Researcher: The target is the HTH-type transcriptional regulatory protein gabR from Roseburia, possibly just one domain of it: MQPDCRDIKPVYEQITDGIRKMIITHAIPEGEKLPSVRELASKFAVNPNAVRKAYQELEEEGYVCDREGERMAASEKQIAELIRKELLQEFDTVVIRLQNMSVRTEELTGRMWKLAGGSKDFD

The starting minibinder is: SPSRASRIRAMARGLPGSHEILLLLALKSGGAEGASKAIKKAAKKAEKKLEKMSSKELIKLLKVFKALAEEIEEELSQ

This is the structural model for those sequences.
């Protein structure tokens, strides 16, 4: 049995991930007006429904906002807030998983400190 | 090739205060009961730093955390 090596995501996910990255890295400046569904679908040679779905997902995530009928990239303040929330959620998820494996918080903290380059043991 | 620990440390070098922020996150998840005053003070400092970090810095911190979590989970699975 061989593993399935899929390097290509569904088209709408590729669009969503690409635009999210451009907003996060400020390749699309904060508050910048995004192309219309039609313009972007033409540029990428894709079905407009895939673009519409990608924009809907970005709006639901908070990386795109609607102002007076125009789609715009979120502000840096909003972007930072979204990523901070993701960080806290990912941390909580991992901690719960490790606690289910009987790893106590003190052990996790010590392991994380050592791996991140800390030279001192915790008390 | 370099060890996972070496790669994690390289990623962390571009993110001052990452140790303090990781300590804060561990304390928030497990509670602060029994933690020393020095640890609680470091956690409060890290909380303030986390609130001031840019999106680019937060992305780096998230990558560091995910790499640490993967390393710890892999070690425990052996």
């Amino acid at each position: 049995m061989q593993p399935d090596c899929r390097d290509i995501k569904p088209v709408y996910e590729q669009i969503t991930d690409g635009i999210r990255k451009m907003i996060i890295t400020h390749a699309i400046p904060e508050g910048e007006k995004l192309p219309s569904v039609r313009e972007l679908a033409s540029k990428f040679a894709v079905n407009p429904n895939a673009v519409r779905k990608a924009y809907q997902e970005l709006e639901e995530e908070g990386y795109v906002c609607d102002r007076e009928g125009e789609r715009m990239a979120a502000s840096e303040k909003q972007i930072a807030e979204l990523i901070r929330k993701e960080l806290l959620q990912e941390f909580d998820t991992v901690v719960i998983r490790l606690q289910n494996m009987s790893v106590r918080t003190e052990e996790l903290t010590g392991r994380m400190w050592k791996l991140a380059g800390g030279s001192k043991d915790f008390d | 090739s370099p060890s996972r620990a070496s790669r994690i440390r390289a990623m962390a070098r571009g993110l001052p205060g990452s140790h303090e922020i990781l300590l804060l996150l561990a304390l928030k998840s497990g509670g602060a009961e029994g933690a020393s005053k020095a640890i609680k003070k470091a956690a409060k400092k890290a909380e303030k730093k986390l609130e001031k970090m840019s999106s680019k810095e937060l992305i780096k911190l998230l990558k560091v955390f995910k790499a640490l979590a993967e390393e710890i989970e892999e070690e425990l699975s052996q």

Modeller: Every structure and binding outcome here is computed, not measured.

Researcher: The first trial is I8V. The binder's Ile8, in helix 1, only grazes the target's Leu115 and Ala116. Good or bad for binding?

Modeller: Neither, by prediction. Val8 has no consistent contact, while the binder's Ala12 now meets the target's Ala116. Trimming so marginal a side chain probably costs little. The starting design remains the parent sequence, the leader on which each trial builds.

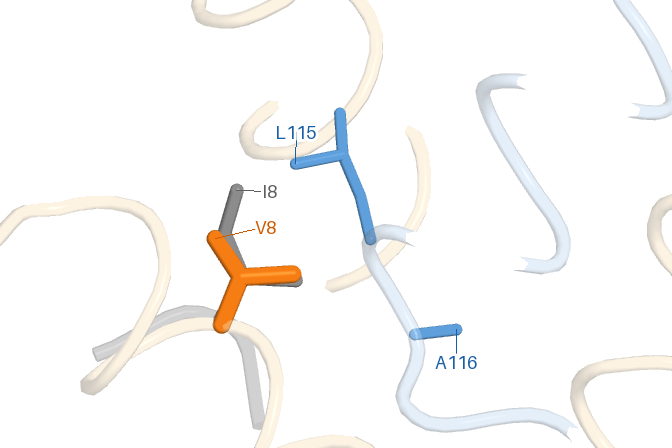
I8V beside the target's Leu115 and Ala116, with the old side chain gray, the new one orange and target residues blue. Each close-up shows one of several predicted models, with close polar atoms joined by dashes; the text goes by what most predictions agree on, which may be fewer bonds.

Researcher: In L25E/K66P, Leu25 of helix 2 rests on the target's Leu87, Leu88 and Phe91, and Lys66 of helix 4 on its Glu90. Does this variant outperform the parent sequence?

Modeller: No, it is predicted to underperform badly, with no reliable bound arrangement. Glutamate brings charge to a greasy patch and proline disrupts helices, so either could be responsible. Both are dropped.

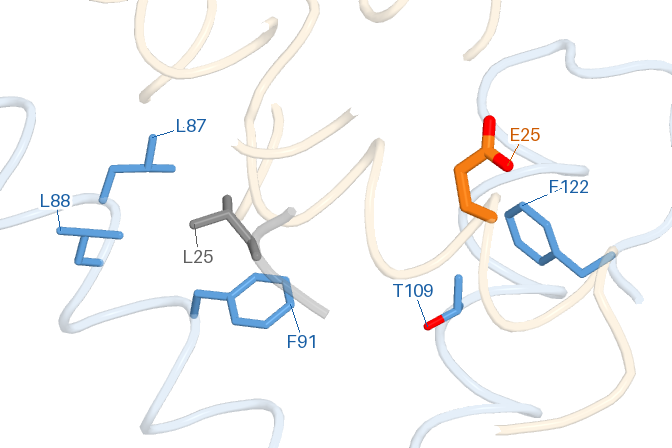
L25E, overlaid on the parent's pose, with the target's Leu87, Leu88 and Phe91.

Researcher: What happens with L62Y/F65K? In helix 4, Leu62 touches the target's Glu86 and Leu87, and Phe65 covers its Leu87, Glu90, Phe91, Val94 and Met112.

Modeller: Predicted binding deteriorates sharply, and no trustworthy pose emerges. Burying lysine on that largely nonpolar surface is a plausible cause, though tyrosine's bulk could also matter. Neither is kept.

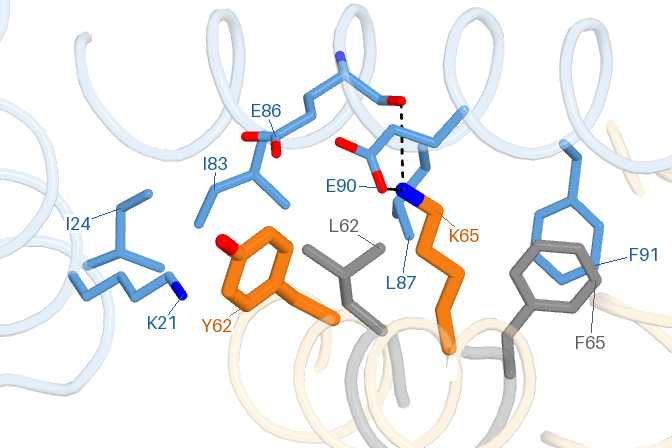
L62Y/F65K with target residues including Glu86, Leu87, Glu90 and Phe91.

Researcher: Ser77, at the end of helix 4, has no lasting target contact. Should I worry that S77N might wreck binding?

Modeller: No, it seems to leave predicted binding alone. Asn77 just brushes the target's Met101, probably too lightly to matter. The parent sequence stays.

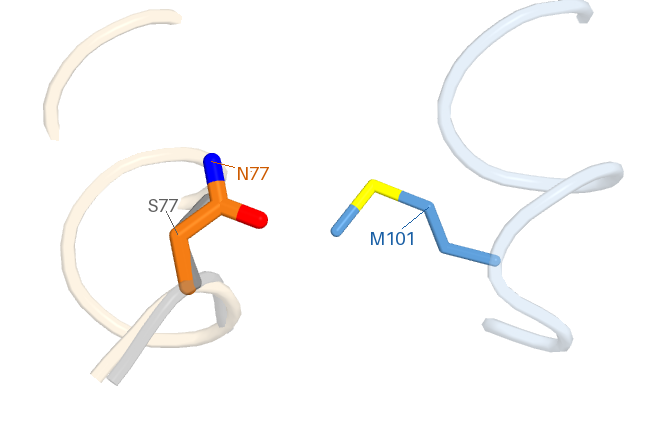
S77N near the target's Met101.

Researcher: Leu50, in helix 3, leans on the target's Arg84. Is L50F good or bad?

Modeller: Good, the predictions say. Phe50 lies against the target's Arg84 and Leu87, and the backbones of binder residues 50 and 51 hydrogen-bond to Arg84. The broad ring probably bridges arginine's long side chain and the nearby leucine. L50F joins the parent sequence.

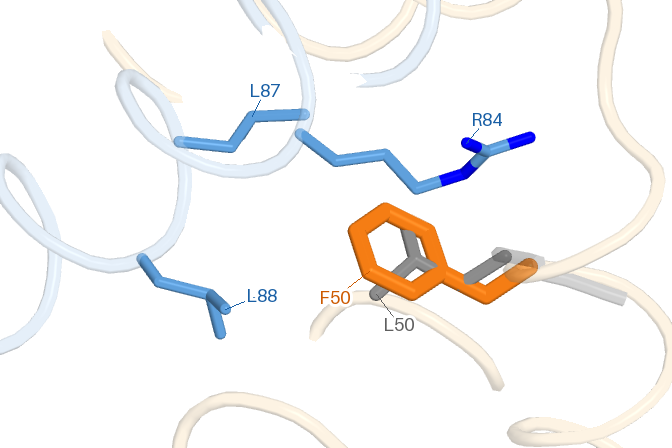
L50F with the target's Arg84, Leu87 and Leu88.

Researcher: Does S54Y/S55N outperform that? Ser54, in a loop, skims the target's Glu76. Ser55, starting helix 4, hydrogen-bonds to its His26 and Glu76 and touches its Ile79 and Ala80.

Modeller: No, it computes as far worse, without a dependable pose. Larger residues may disrupt the snug hydrogen bonding around Ser55, but I can't separate the edits. Both serines stay.

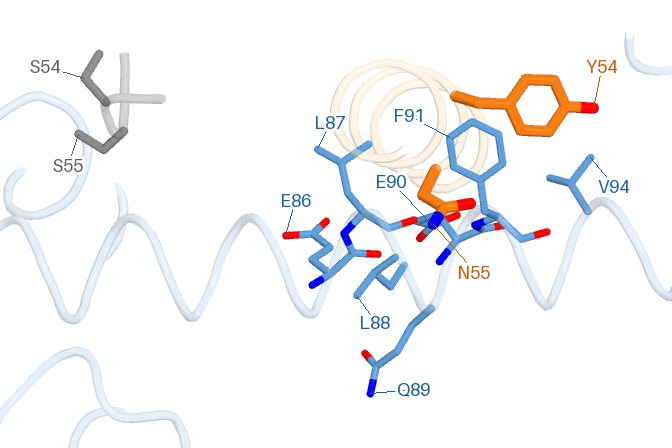
S54Y/S55N, overlaid on the parent's pose, with target residues including Glu86, Leu87 and Phe91.

Researcher: Leu61, in helix 4, contacts the target's Leu87. What happens with L61Q?

Modeller: Modelled binding stays about level. Gln61 hardly reaches Leu87, and other contacts come and go. This position may be peripheral enough to accept a polar residue. The edit isn't adopted.

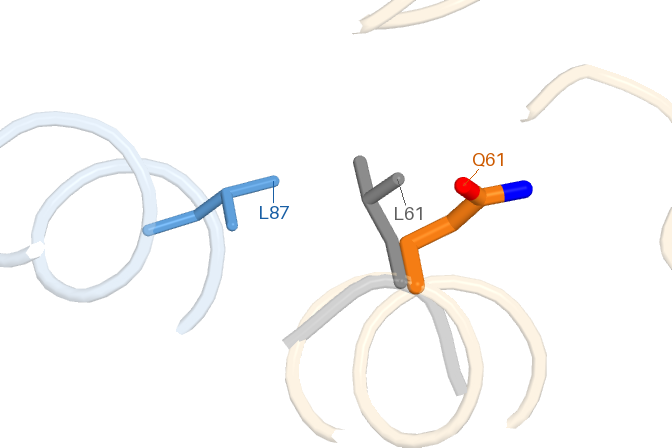
L61Q beside the target's Leu87.

Researcher: The backbone of Met53, in the loop, hydrogen-bonds to the target's Arg84. Should M53I worry me?

Modeller: Yes, binding is predicted to worsen. Ile53 only skims the target's Ala80 and Arg84, and the backbone bonds from binder residues 51 and 53 disappear. Isoleucine branches close to the backbone, which may reshape the loop. Met53 stays.

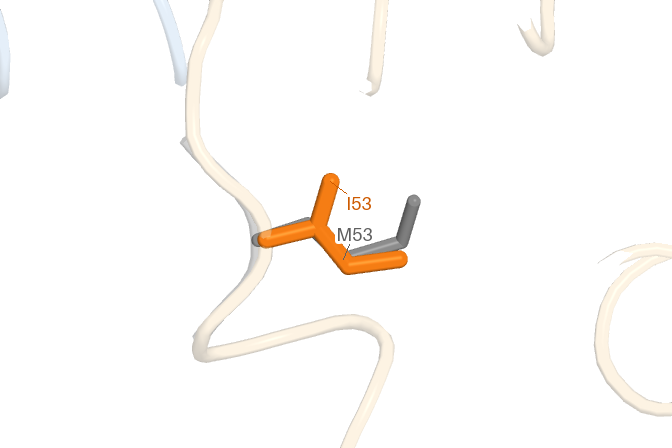
M53I, with no target residue near enough to be drawn.

Researcher: Glu51, in helix 3, has a backbone hydrogen bond to the target's Arg84 but sits near its like-charged Glu81. E51I: good or bad?

Modeller: Neither, as modelled. Ile51 keeps the backbone bond, and removing the charge brings no clear gain, so the repulsion is probably mild. The parent sequence is unchanged.

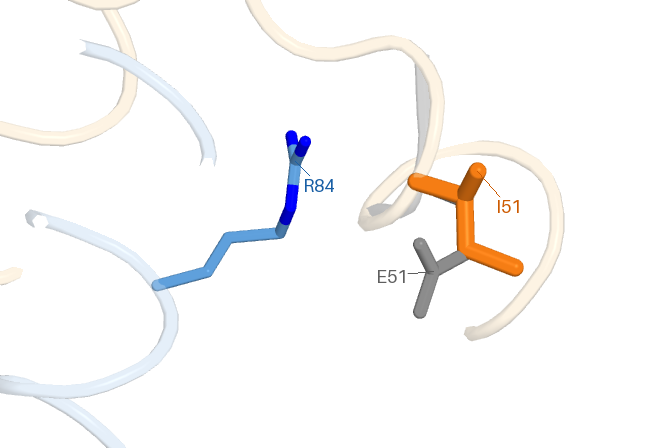
E51I with the target's Arg84.

Researcher: Does L25M outperform the parent sequence, where Leu25 meets the target's Leu87, Leu88 and Phe91?

Modeller: No, they are predicted to perform alike. Met25 loses Leu88 but holds Leu87 and Phe91, suggesting that another nonpolar chain of similar size will serve. Leu25 stays.

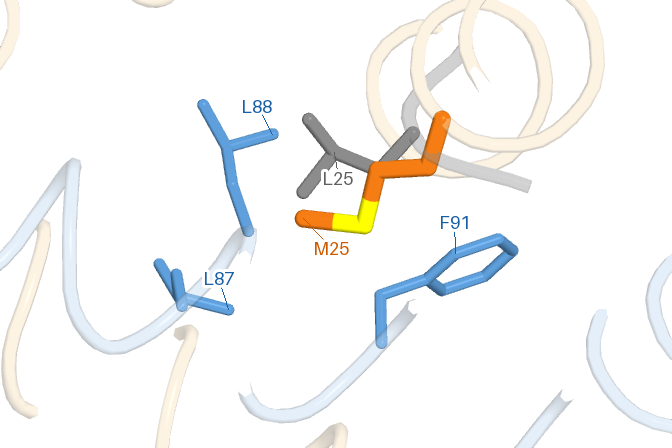
L25M with the target's Leu87, Leu88 and Phe91.

Researcher: What happens with F65I? Phe65 spans the target's Leu87, Glu90, Phe91, Val94 and Met112.

Modeller: Predicted binding holds roughly level. Ile65 retains only Leu87 and Phe91, while the binder's Leu62 picks up the target's Glu90. A nonpolar side chain appears sufficient, with no need for a ring. The parent sequence stands.

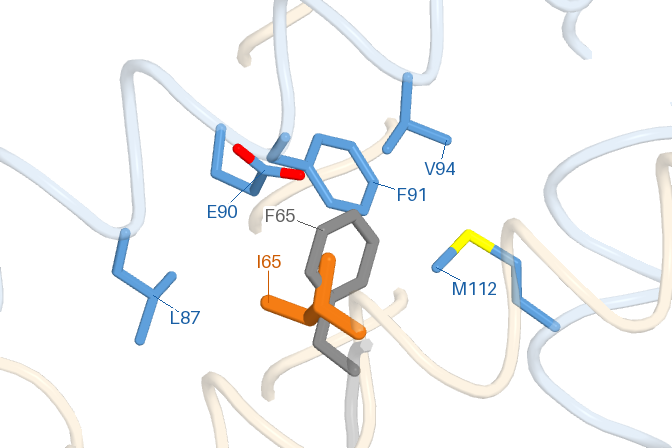
F65I with the target's Leu87, Glu90, Phe91, Val94 and Met112.

Researcher: Ile8 lightly touches the target's Leu115 and Ala116. Could I8G wreck binding?

Modeller: It seems not to change predicted binding. Gly8 makes no stable contact, and the binder's Arg9 slips off the target's Gly117. As with valine, this side chain looks dispensable, but the edit isn't kept.

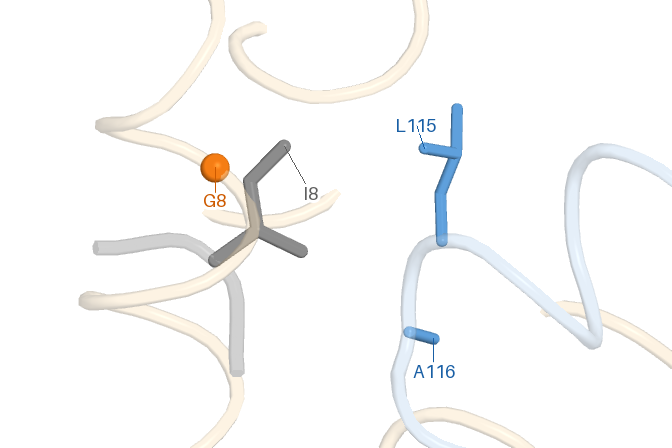
I8G near the target's Leu115 and Ala116.

Researcher: Phe50 lies against the target's Arg84 and Leu87, with a backbone bond to Arg84. Is F50V good or bad?

Modeller: Bad, by prediction. Val50 preserves the Arg84 interactions but misses Leu87, as leucine did. Reaching both probably gives phenylalanine its advantage, and it stays.

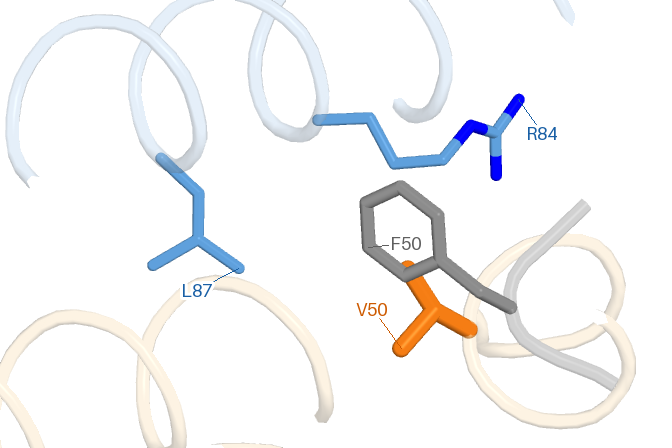
F50V with the target's Arg84 and Leu87.

Researcher: Does H19A/F65I outperform the parent sequence? His19, in helix 2, touches the target's Trp113, Ala116 and Gly118, and Phe65 covers the patch around its Phe91.

Modeller: Yes, it is predicted to outperform. Ala19 touches Trp113, and Ile65 again holds Leu87 and Phe91. Since F65I alone was neutral, the gain points to H19A, by itself or in combination. A smaller residue may let helix 2 settle more comfortably, though the contacts don't show why. Both edits enter the parent sequence.

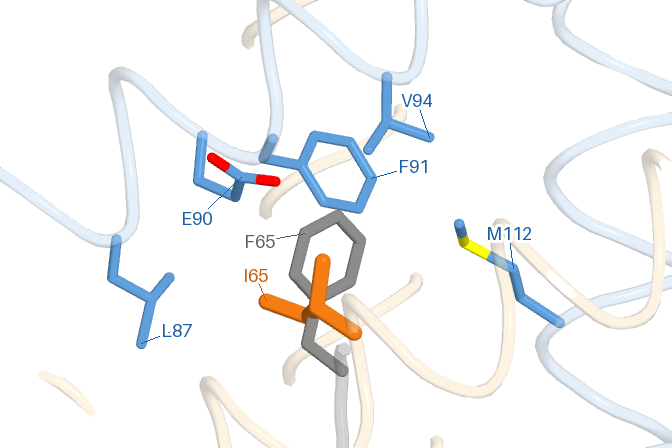
F65I with the target's Leu87, Phe91, Val94 and Met112.

Researcher: Leu58, in helix 4, sits against the target's Ala80, Ile83 and Arg84. What happens with L58M?

Modeller: Binding is expected to stay level. Met58 keeps those partners and adds Leu87, but the binder's Ser55 and Leu62 lose contacts, perhaps cancelling the gain. Leu58 remains.

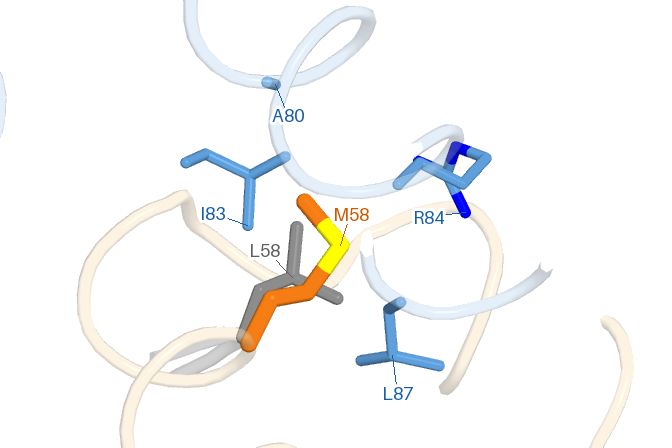
L58M with the target's Ala80, Ile83, Arg84 and Leu87.

Researcher: Should I worry about A26E/I65W? Ala26, in helix 2, touches the target's Phe91 and Thr109, and Ile65 its Leu87 and Phe91.

Modeller: Yes, binding is predicted to worsen greatly. Glu26 lands on the target's nonpolar Phe91 and Val95, close to its negative Asp92. Trp65 reaches its Glu90, Phe91, Val94 and Met112, while the binder's Ala12, Ala19 and Ser29 lose contacts. Misplaced charge, excess bulk or both may be responsible. Neither edit is kept.

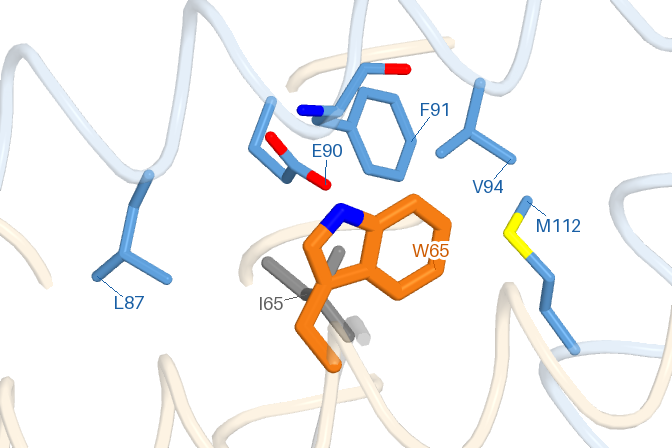
I65W with the target's Leu87, Glu90, Phe91, Val94 and Met112.

Researcher: F50I/I72V: good or bad? Phe50 now contacts the target's Arg84, Leu87 and Leu88, and Ile72, in helix 4, its Leu98 and Arg111.

Modeller: Bad, by a wide predicted margin. Ile50 loses Leu88 and the backbone bond to Arg84, and Val72 only grazes Leu98. Shrinking both probably loosens two separate anchors, though their shares are unclear. The parent sequence stays.

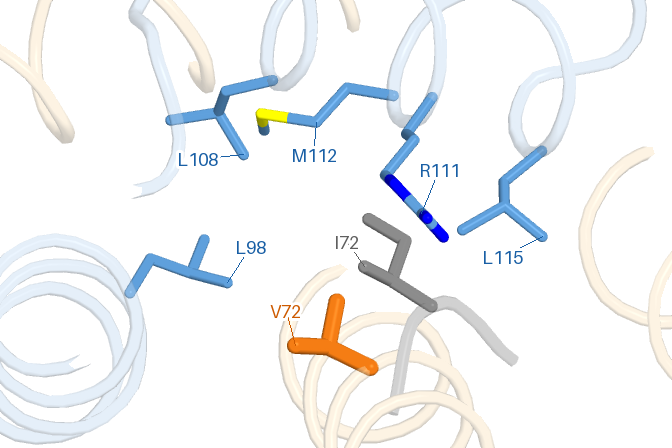
I72V with the target's Leu98, Leu108, Arg111, Met112 and Leu115.

Researcher: Does A26M/L62K outperform it? Ala26 meets the target's Phe91 and Thr109, and Leu62 its Glu86, Leu87 and Glu90.

Modeller: Yes, in the predictions it does. Met26 extends among the target's Phe91, Val95, Leu108, Thr109 and Met112. Lys62 forms salt bridges with its Glu86 and Glu90 while still touching Leu87. Filling a nonpolar hollow and pairing opposite charges could each help, but neither is tested alone. Both go into the parent sequence.

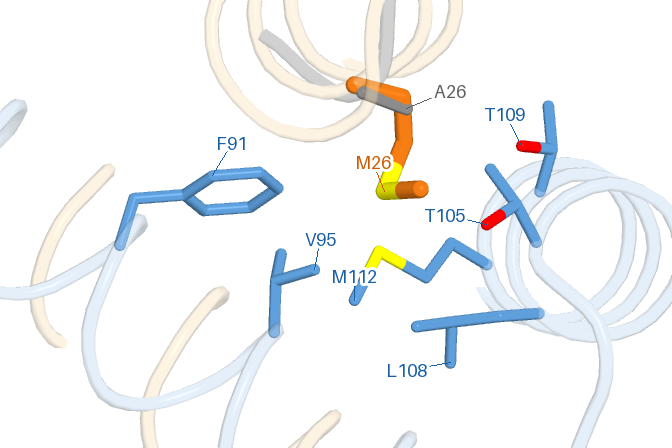
A26M with the target's Phe91, Val95, Leu108, Thr109 and Met112.

Researcher: What happens with L22M/L58F? Leu22, in helix 2, brushes the target's Phe91, Met112 and Ala116, and Leu58 rests on its Ala80, Ile83 and Arg84.

Modeller: Computed binding stays about level. Met22 settles against Met112 and Phe58 keeps the same partners, but the binder's Phe50 loses its backbone bond to the target's Arg84. The extra bulk seems tolerated without benefit, and neither edit is retained.

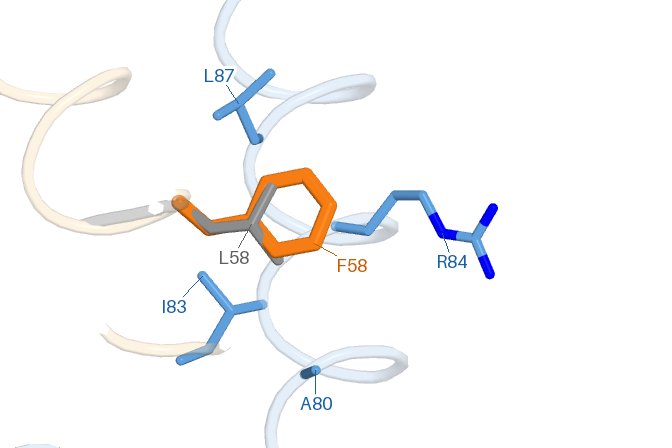
L58F with the target's Ala80, Ile83, Arg84 and Leu87.

Researcher: Which design comes out best overall?

Modeller: The one carrying H19A/A26M/L50F/L62K/F65I, predicted to bind far better than the start, with a confidently modelled interface: SPSRASRIRAMARGLPGSAEILLLLMLKSGGAEGASKAIKKAAKKAEKKFEKMSSKELIKLKKVIKALAEEIEEELSQ

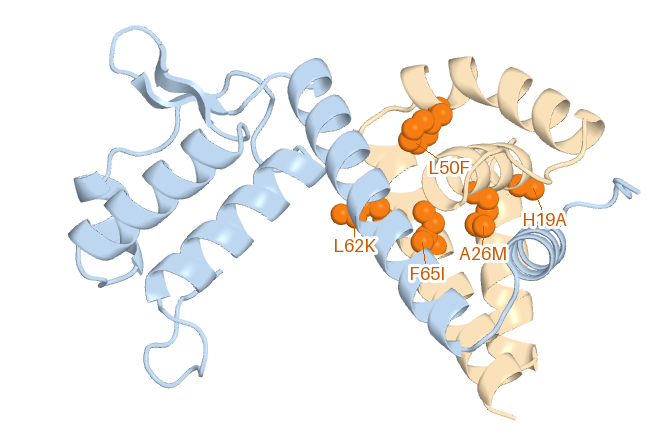
The final complex, with the target pale blue, the binder pale orange and side chains changed from the start as orange spheres.

Researcher: So what does this target want from a binder?

Modeller: The predictions favor nonpolar coverage of the target's Leu87, Phe91 and Met112 region by binder helices 2 and 4. That means leucine or methionine at binder position 25, methionine at 26, and isoleucine or phenylalanine at 65, with Ile72 continuing onto the target's Leu98. Position 58 accepts several large nonpolar residues, and alanine appears to suit position 19, beside the target's Trp113.

Around the target's Arg84, they favor phenylalanine at binder position 50 and an undisturbed loop, keeping Met53 and the hydrogen-bonding Ser55. Lysine at 62 complements the target's Glu86 and Glu90, though its benefit is seen only alongside Met26. Binder positions 8, 51, 61 and 77 look forgiving.

The predictions argue against valine at 50 and isoleucine at 53. On the less certain evidence of paired edits, they also disfavor acidic residues at 25 or 26, lysine or tryptophan at 65, proline within helix 4, enlarging the serines at 54 and 55, and shortening Ile72.